# Reshaping a minibinder for a bacterial acetyltransferase

The target is a bacterial acetyltransferase, a ribosomal protein N-acetylase.

Target sequence: MVILRTPRLYIRKIQTDDYSSVCSILQDIDVMYAWEHAFSDEEVVQWIDENIMRYNRDGYSYWAIIEKASDKLIGVTGLISERADNENYVGVGYIYQKSYWGNGYAFEAASACVDYAFHILHQNEITAQIRPENTASRKVAERLGMSLKKQFIRHYKNKDIPHLLYSRTI

Starting binder: PYERLIRKAEEIERSGDLTPQEREFARQARELLQEVYAKFQRGEPIDYDRIYAFIYRVIDASDSRLMDALQDVLWNFFWFLLYPND

Computed backbone of the complex, before any changes:
Amino acid sequence: MVILRTPRLYIRKIQTDDYSSVCSILQDIDVMYAWEHAFSDEEVVQWIDENIMRYNRDGYSYWAIIEKASDKLIGVTGLISERADNENYVGVGYIYQKSYWGNGYAFEAASACVDYAFHILHQNEITAQIRPENTASRKVAERLGMSLKKQFIRHYKNKDIPHLLYSRTI
Amino acid sequence: PYERLIRKAEEIERSGDLTPQEREFARQARELLQEVYAKFQRGEPIDYDRIYAFIYRVIDASDSRLMDALQDVLWNFFWFLLYPND
């Protein structure tokens, strides 16, 4: 079932049979540079199962982003309940196949998701958690009208990784 | 782009392939788009929740090809209301 549409995209829940398409995104090290970790086959399965669980728990999570022209899953974008600096937020995330970068797809899908969060989910604030060196993701957040709210450290697999918390309020 | 999308809704409404229920949704969509466009042109407030609610009623009502086309019209119109310079 389609949740949202934009001029070039439709947005639906991720399904277990999206596995191969999700692999092409999450197993690409150039895409998953944020860290240093392309997903294994098992991690993709777990990630899909986690999103499906979150649809039932929260009413949202990452969604499949389908290009209308090709009917291909080109990326994932959605709303995610998450923590930063011991606080709870609803964030927007966007991850796309490398071949589709530079076409404004992340902004187009994320805009629709943020508007859905404000108007349907009645959220008062939407955030994005972005590594400082991820210039492309920061540009999308800025284009979404987000401002830098703070910096924080994410502790991940024996590493302390700095992150930026971007925020937009209604 | 607004007028083109309203014309698309009119074309769907006039299609010979609609059930009576589907034709009623297409009629309601056309009227909603015309009302909202008139308000938009006058700078009056837009009730976005009403638009969302109608779109989801169309989604729930039918999965036919013509209702998919109607959904595209409604979502694209909504997009241009939110991003008029795109």

Every gain, loss and tie described here, like every structure, is a computational estimate rather than a measurement.

## 1. Leucine in place of Asp72

The starting binder is our first template, the best design so far, on which each candidate is built. It cannot be placed reliably on the target, so the contacts of its Asp72, in helix 4, are unknown. Is binding enhanced by leucine here?

No, predicted binding is diminished. The candidate has no dependable placement either, so contacts cannot explain the loss.

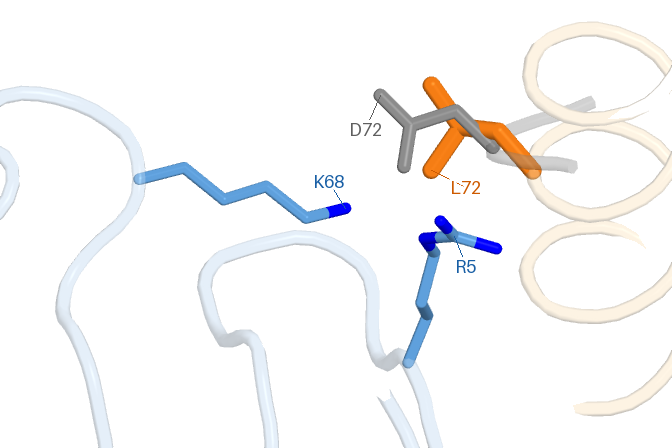
Leucine (orange) in place of Asp72 (gray), with target residues Arg5 and Lys68 in blue. In every panel, a dashed line is a polar contact in that particular model; only those that persist from model to model count as bonds in the text.

## 2. Valine in place of Tyr56, tryptophan in place of Asp68

These binder residues sit in helices 3 and 4 respectively, with no partners we can assign. If both mutations were adopted, would they be worth keeping?

No, computed binding declines. The complex remains uncertain, and neither mutation can be blamed alone.

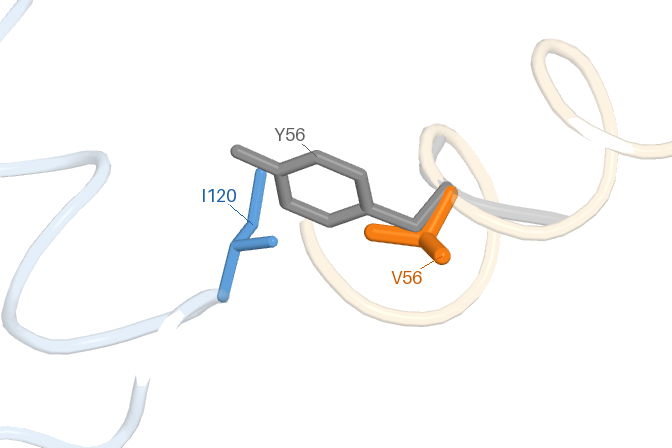
Valine in place of Tyr56 near target Ile120, with the old binder laid onto the new pose.

## 3. Serine in place of Trp79

This mutation trades a large aromatic in helix 4, its contacts also unknown, for a small polar group. What outcome would you anticipate?

The prediction is a decline. Lost nonpolar surface may be the cause, but there is no trustworthy complex to confirm it.

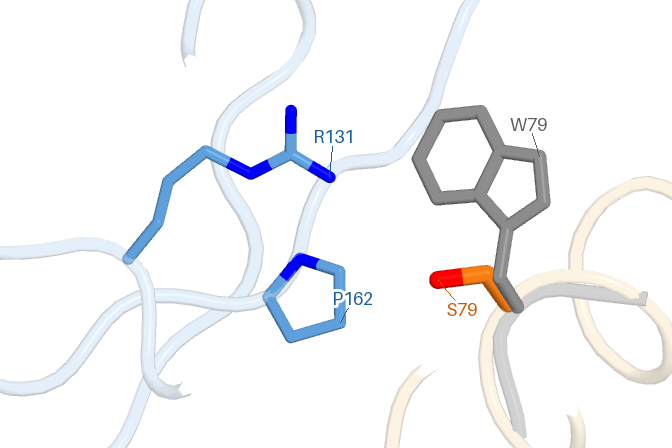
Serine in place of Trp79 with target Arg131 and Pro162, the old binder overlaid on the new pose.

## 4. Glutamate in place of Trp79

Would a longer, negatively charged side chain at the same position bind any differently from the template?

Yes, it is expected to bind more weakly, again with no clear docking position. Both polar replacements fare worse, which suggests that tryptophan's bulk or greasiness is useful.

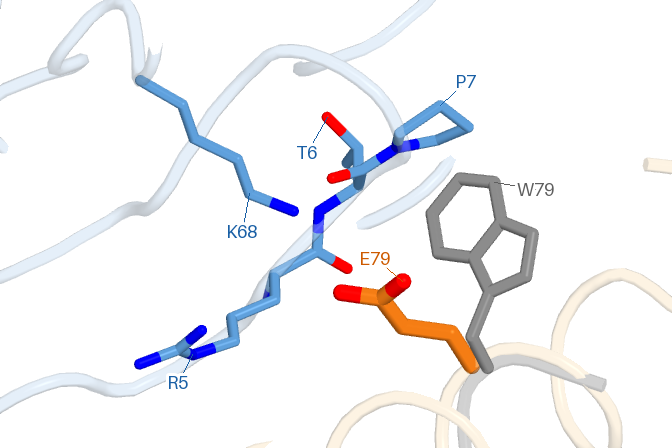
Glutamate in place of Trp79 with target Arg5, Thr6, Pro7 and Lys68, the old binder overlaid on the new pose.

## 5. Lysine in place of Leu82

Leu82 is a nonpolar residue late in helix 4, likewise without known partners. If we introduced a positive charge here, should we expect the binder to improve?

Yes, improvement is expected. The binder now takes a definite position, with Lys82 resting against the target's Asp115 and forming a salt bridge to it. That charge pairing, which leucine cannot offer, probably helps anchor the helix. Lys82 joins the template.

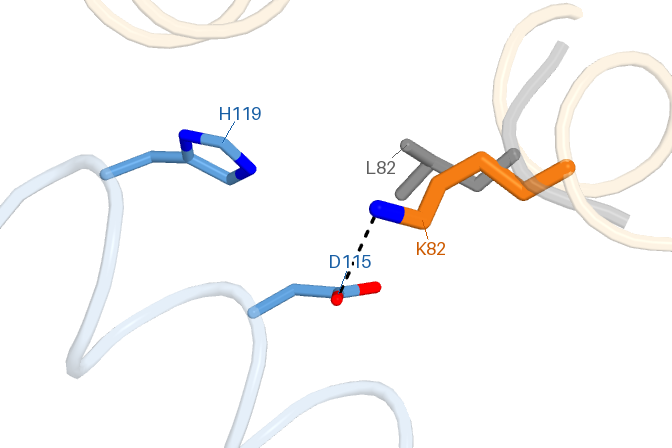
Lysine in place of Leu82, with target Asp115 and His119.

## 6. Tryptophan in place of Asp68, threonine in place of Asp86

The binder's Asp68 forms a salt bridge with target Arg5, while Asp86, in the terminal loop, only grazes target Arg143. Is a candidate with both mutations a stronger binder?

No, it is predicted to be about equivalent, and the template stays. Trp68 lies against the target's Val2 and Arg5 and makes a backbone hydrogen bond with Arg5, while Thr86 has no lasting partner. The new contacts may simply offset the lost salt bridge.

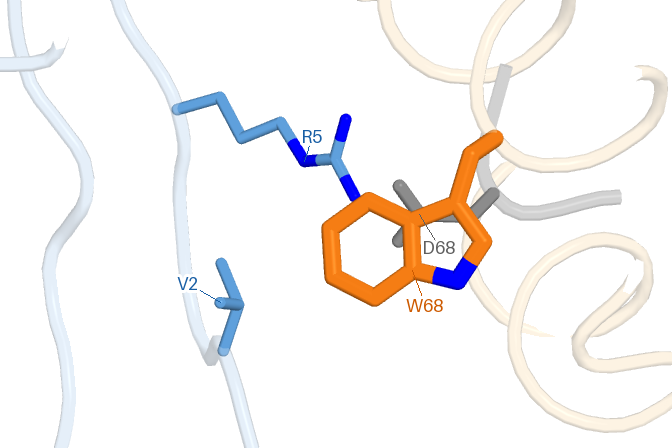
Tryptophan in place of Asp68, with target Val2 and Arg5.

## 7. Lysine in place of Tyr52

Tyr52, in helix 3, nestles against the target's Asp115, His119 and Ile120. Is binding enhanced by lysine here?

No, predicted binding is greatly diminished, and the binder loses its well-defined placement. A nearby aspartate might seem to invite a positive charge, but a flexible lysine probably cannot replace the ring's broad packing surface.

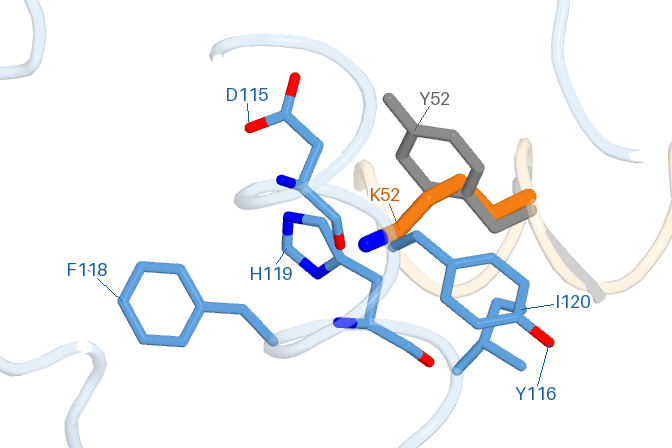
Lysine in place of Tyr52, laid onto the earlier design's pose, with target Asp115, Tyr116, Phe118, His119 and Ile120.

## 8. Leucine in place of Tyr52

Leucine offers the same target patch an uncharged, nonpolar side chain. Would it be worth keeping?

No, modelled binding declines, though less steeply than with lysine. Leu52 still touches target His119 but loses Asp115 and Ile120, apparently covering less ground than the ring. Elsewhere, the binder's Phe78 meets Asp115, and its Lys82 comes near target Arg168, where like charges may repel.

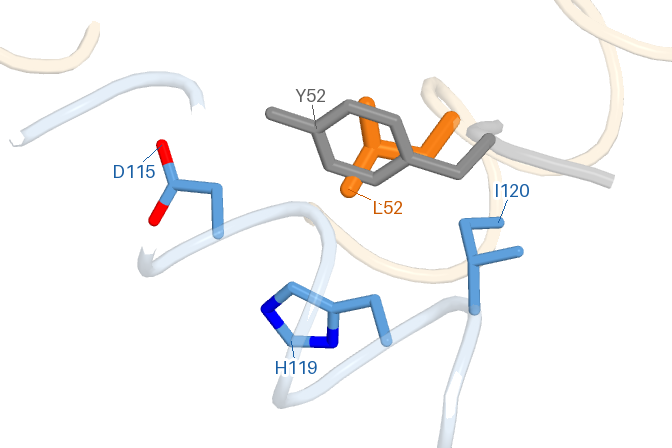
Leucine in place of Tyr52, with target Asp115, His119 and Ile120.

## 9. Phenylalanine in place of Trp75

Trp75, in helix 4, leans on the target's Leu4 and Arg5. If you tried a smaller aromatic, what would you anticipate?

The prediction is a large improvement. Phe75 touches the same residues, so the contacts alone don't explain it. Perhaps the smaller ring fits more comfortably against this target strand. Phe75 is carried forward.

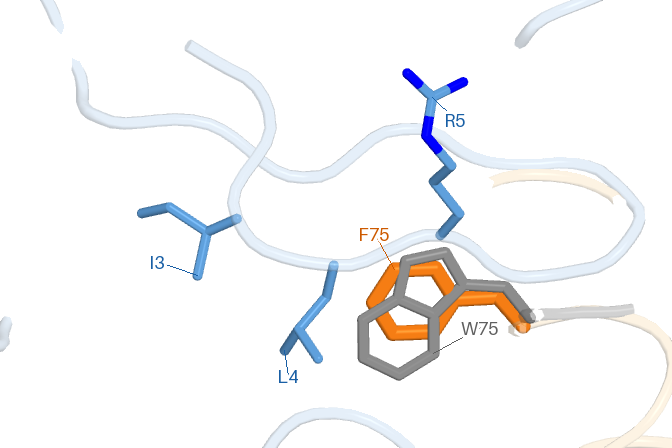
Phenylalanine in place of Trp75, with target Ile3, Leu4 and Arg5.

## 10. Methionine in place of Tyr56, asparagine in place of Asp68

The binder's Tyr56 hydrogen-bonds to the backbone of target Ile3 and touches Tyr116 and Ile120, while its Asp68 pairs with target Arg5. Would these mutations leave it binding any differently?

Yes, it is predicted to bind more strongly, and both enter the template. Met56 keeps only the Ile120 contact, Asn68 holds Arg5 by a hydrogen bond, and the binder's Tyr52 gains a hydrogen bond to target Asp115. The interface may settle more favorably, but neither mutation can take the credit alone.

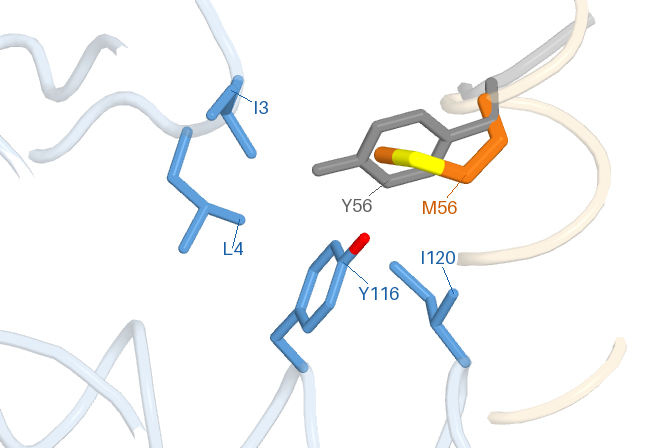
Methionine in place of Tyr56, with target Ile3, Leu4, Tyr116 and Ile120.

## 11. Leucine in place of Tyr48

Tyr48, in helix 3, rests on the target's His119. If we introduced leucine, should we expect an improvement?

No, expect no meaningful change, so the template keeps Tyr48. Leu48 also reaches His119, suggesting that this contact needs no ring. The binder's Trp79 picks up target Phe107, with no evident net benefit.

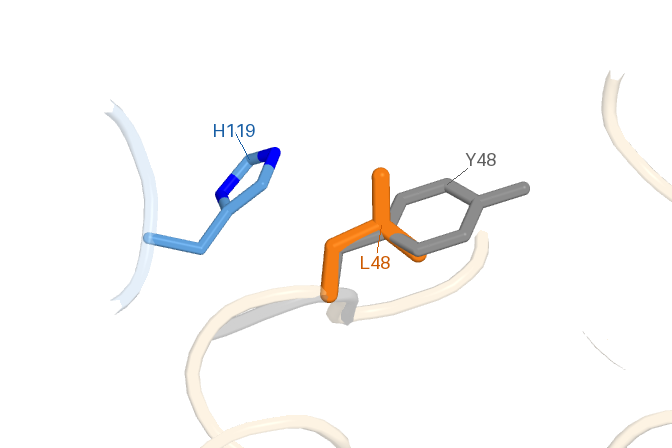
Leucine in place of Tyr48, with target His119.

## 12. Valine in place of Tyr83

Tyr83, in the loop after helix 4, sits against target Phe107 and hydrogen-bonds to Ser111. Is the valine candidate stronger than the template?

No, it is computed to be far weaker. Val83 still touches Phe107, but the bond to Ser111 is gone. Tyrosine's reach and hydroxyl group probably matter here.

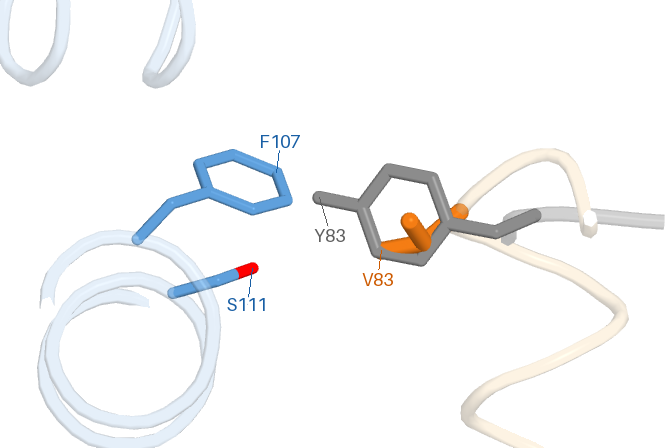
Valine in place of Tyr83, with target Phe107 and Ser111.

## 13. Valine in place of Tyr52

The template's Tyr52 now hydrogen-bonds to target Asp115 as well as pressing against it, His119 and Ile120. Is binding enhanced by a short, branched side chain?

No, predicted binding is sharply diminished. Val52 keeps His119 and Ile120 but loses Asp115. The binder's Tyr48 and Ile59 also leave target His119 and Met1, while its Met56 and Phe78 gain Tyr116 and Asp115, respectively. Taken with lysine and leucine, this suggests that the site depends on tyrosine's long, flat shape.

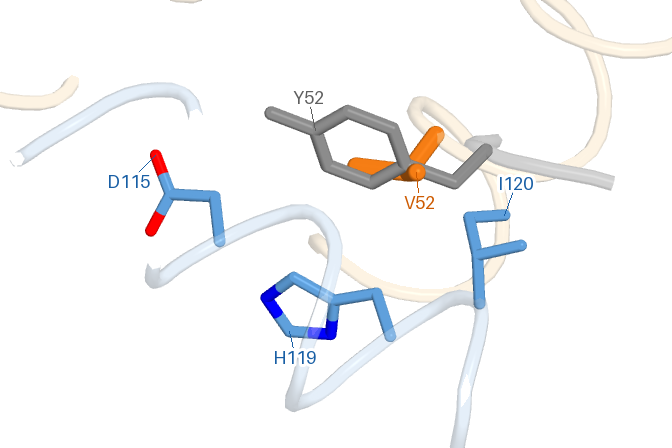
Valine in place of Tyr52, with target Asp115, His119 and Ile120.

## 14. Valine in place of Phe78

Phe78, in helix 4, makes no persistent contact with the target in the template. If valine were adopted, would it be worth keeping?

Yes, modelled binding improves, and Val78 joins the template. It has no steady partner either, but neighboring Trp79 gains target Phe107. That contact also appeared with Leu48 without a gain, so it is an incomplete explanation. Less bulk may let helix 4 seat better.

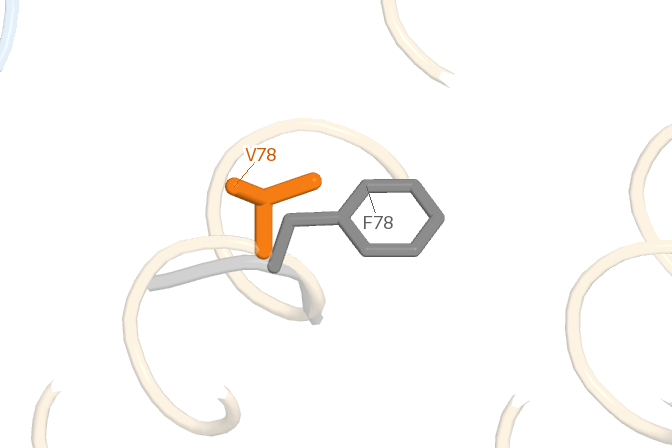
Valine in place of Phe78, with no target residue close enough to draw.

## 15. Serine in place of Asp49

Asp49, in helix 3, hydrogen-bonds to the target's His119. If you tried serine, what would you anticipate?

Essentially no change is predicted, and Asp49 stays. Ser49 also hydrogen-bonds to His119, so the negative charge appears dispensable.

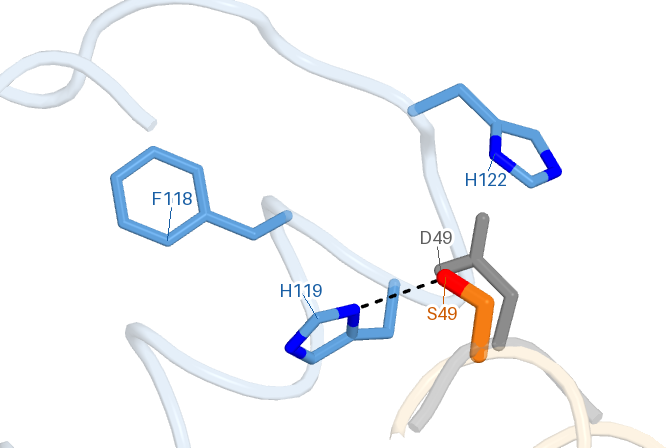
Serine in place of Asp49, with target Phe118, His119 and His122.

## What this target wants from a binder

The best design carries Met56, Asn68, Phe75, Val78 and Lys82. It is predicted to bind far better than the start, through a confidently modelled interface.

Final binder: PYERLIRKAEEIERSGDLTPQEREFARQARELLQEVYAKFQRGEPIDYDRIYAFIMRVIDASDSRLMNALQDVLFNFVWFLKYPND

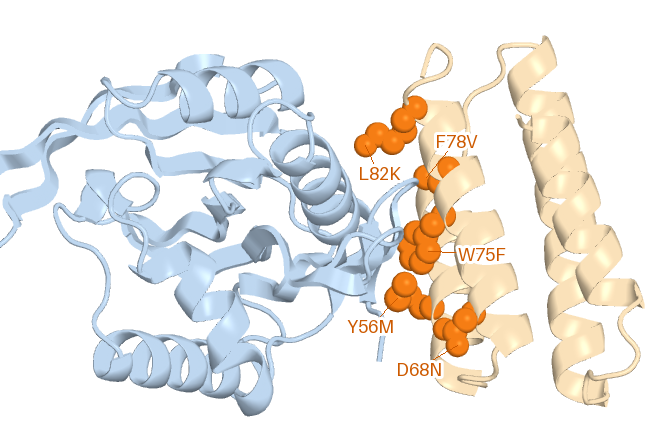
The final complex, with the target pale blue, the binder pale orange and side chains that differ from the start as orange spheres.

Along the target's helical surface from Phe107 to Ile120, the predictions favor aromatic packing combined with well-placed polar groups. The binder's Tyr52 covers Asp115, His119 and Ile120 and bonds to Asp115, which also pairs with binder Lys82. Its Tyr83 meets Phe107 and Ser111, and its Trp79 spans Pro7, Phe107, Glu108 and Ser111. Around target His119 there is more freedom: binder position 48 accepts tyrosine or leucine, and 49 accepts aspartate or serine.

At the target's N-terminal strand, the predictions favor phenylalanine over tryptophan at binder position 75, against Leu4 and Arg5. The binder's Asn68 and Gln71 hydrogen-bond to Arg5, and its Asp72 forms salt bridges with target Arg5 and Lys68. Binder Ile59 adds nonpolar contact with Met1, as Met56, favored together with Asn68, does with Ile120. Away from direct contact, valine is preferred to phenylalanine at 78.

The predictions argue against replacing Tyr52 or Tyr83 with the nonaromatic side chains tried, putting serine or glutamate at 79, or trading the charge of Asp72 for leucine.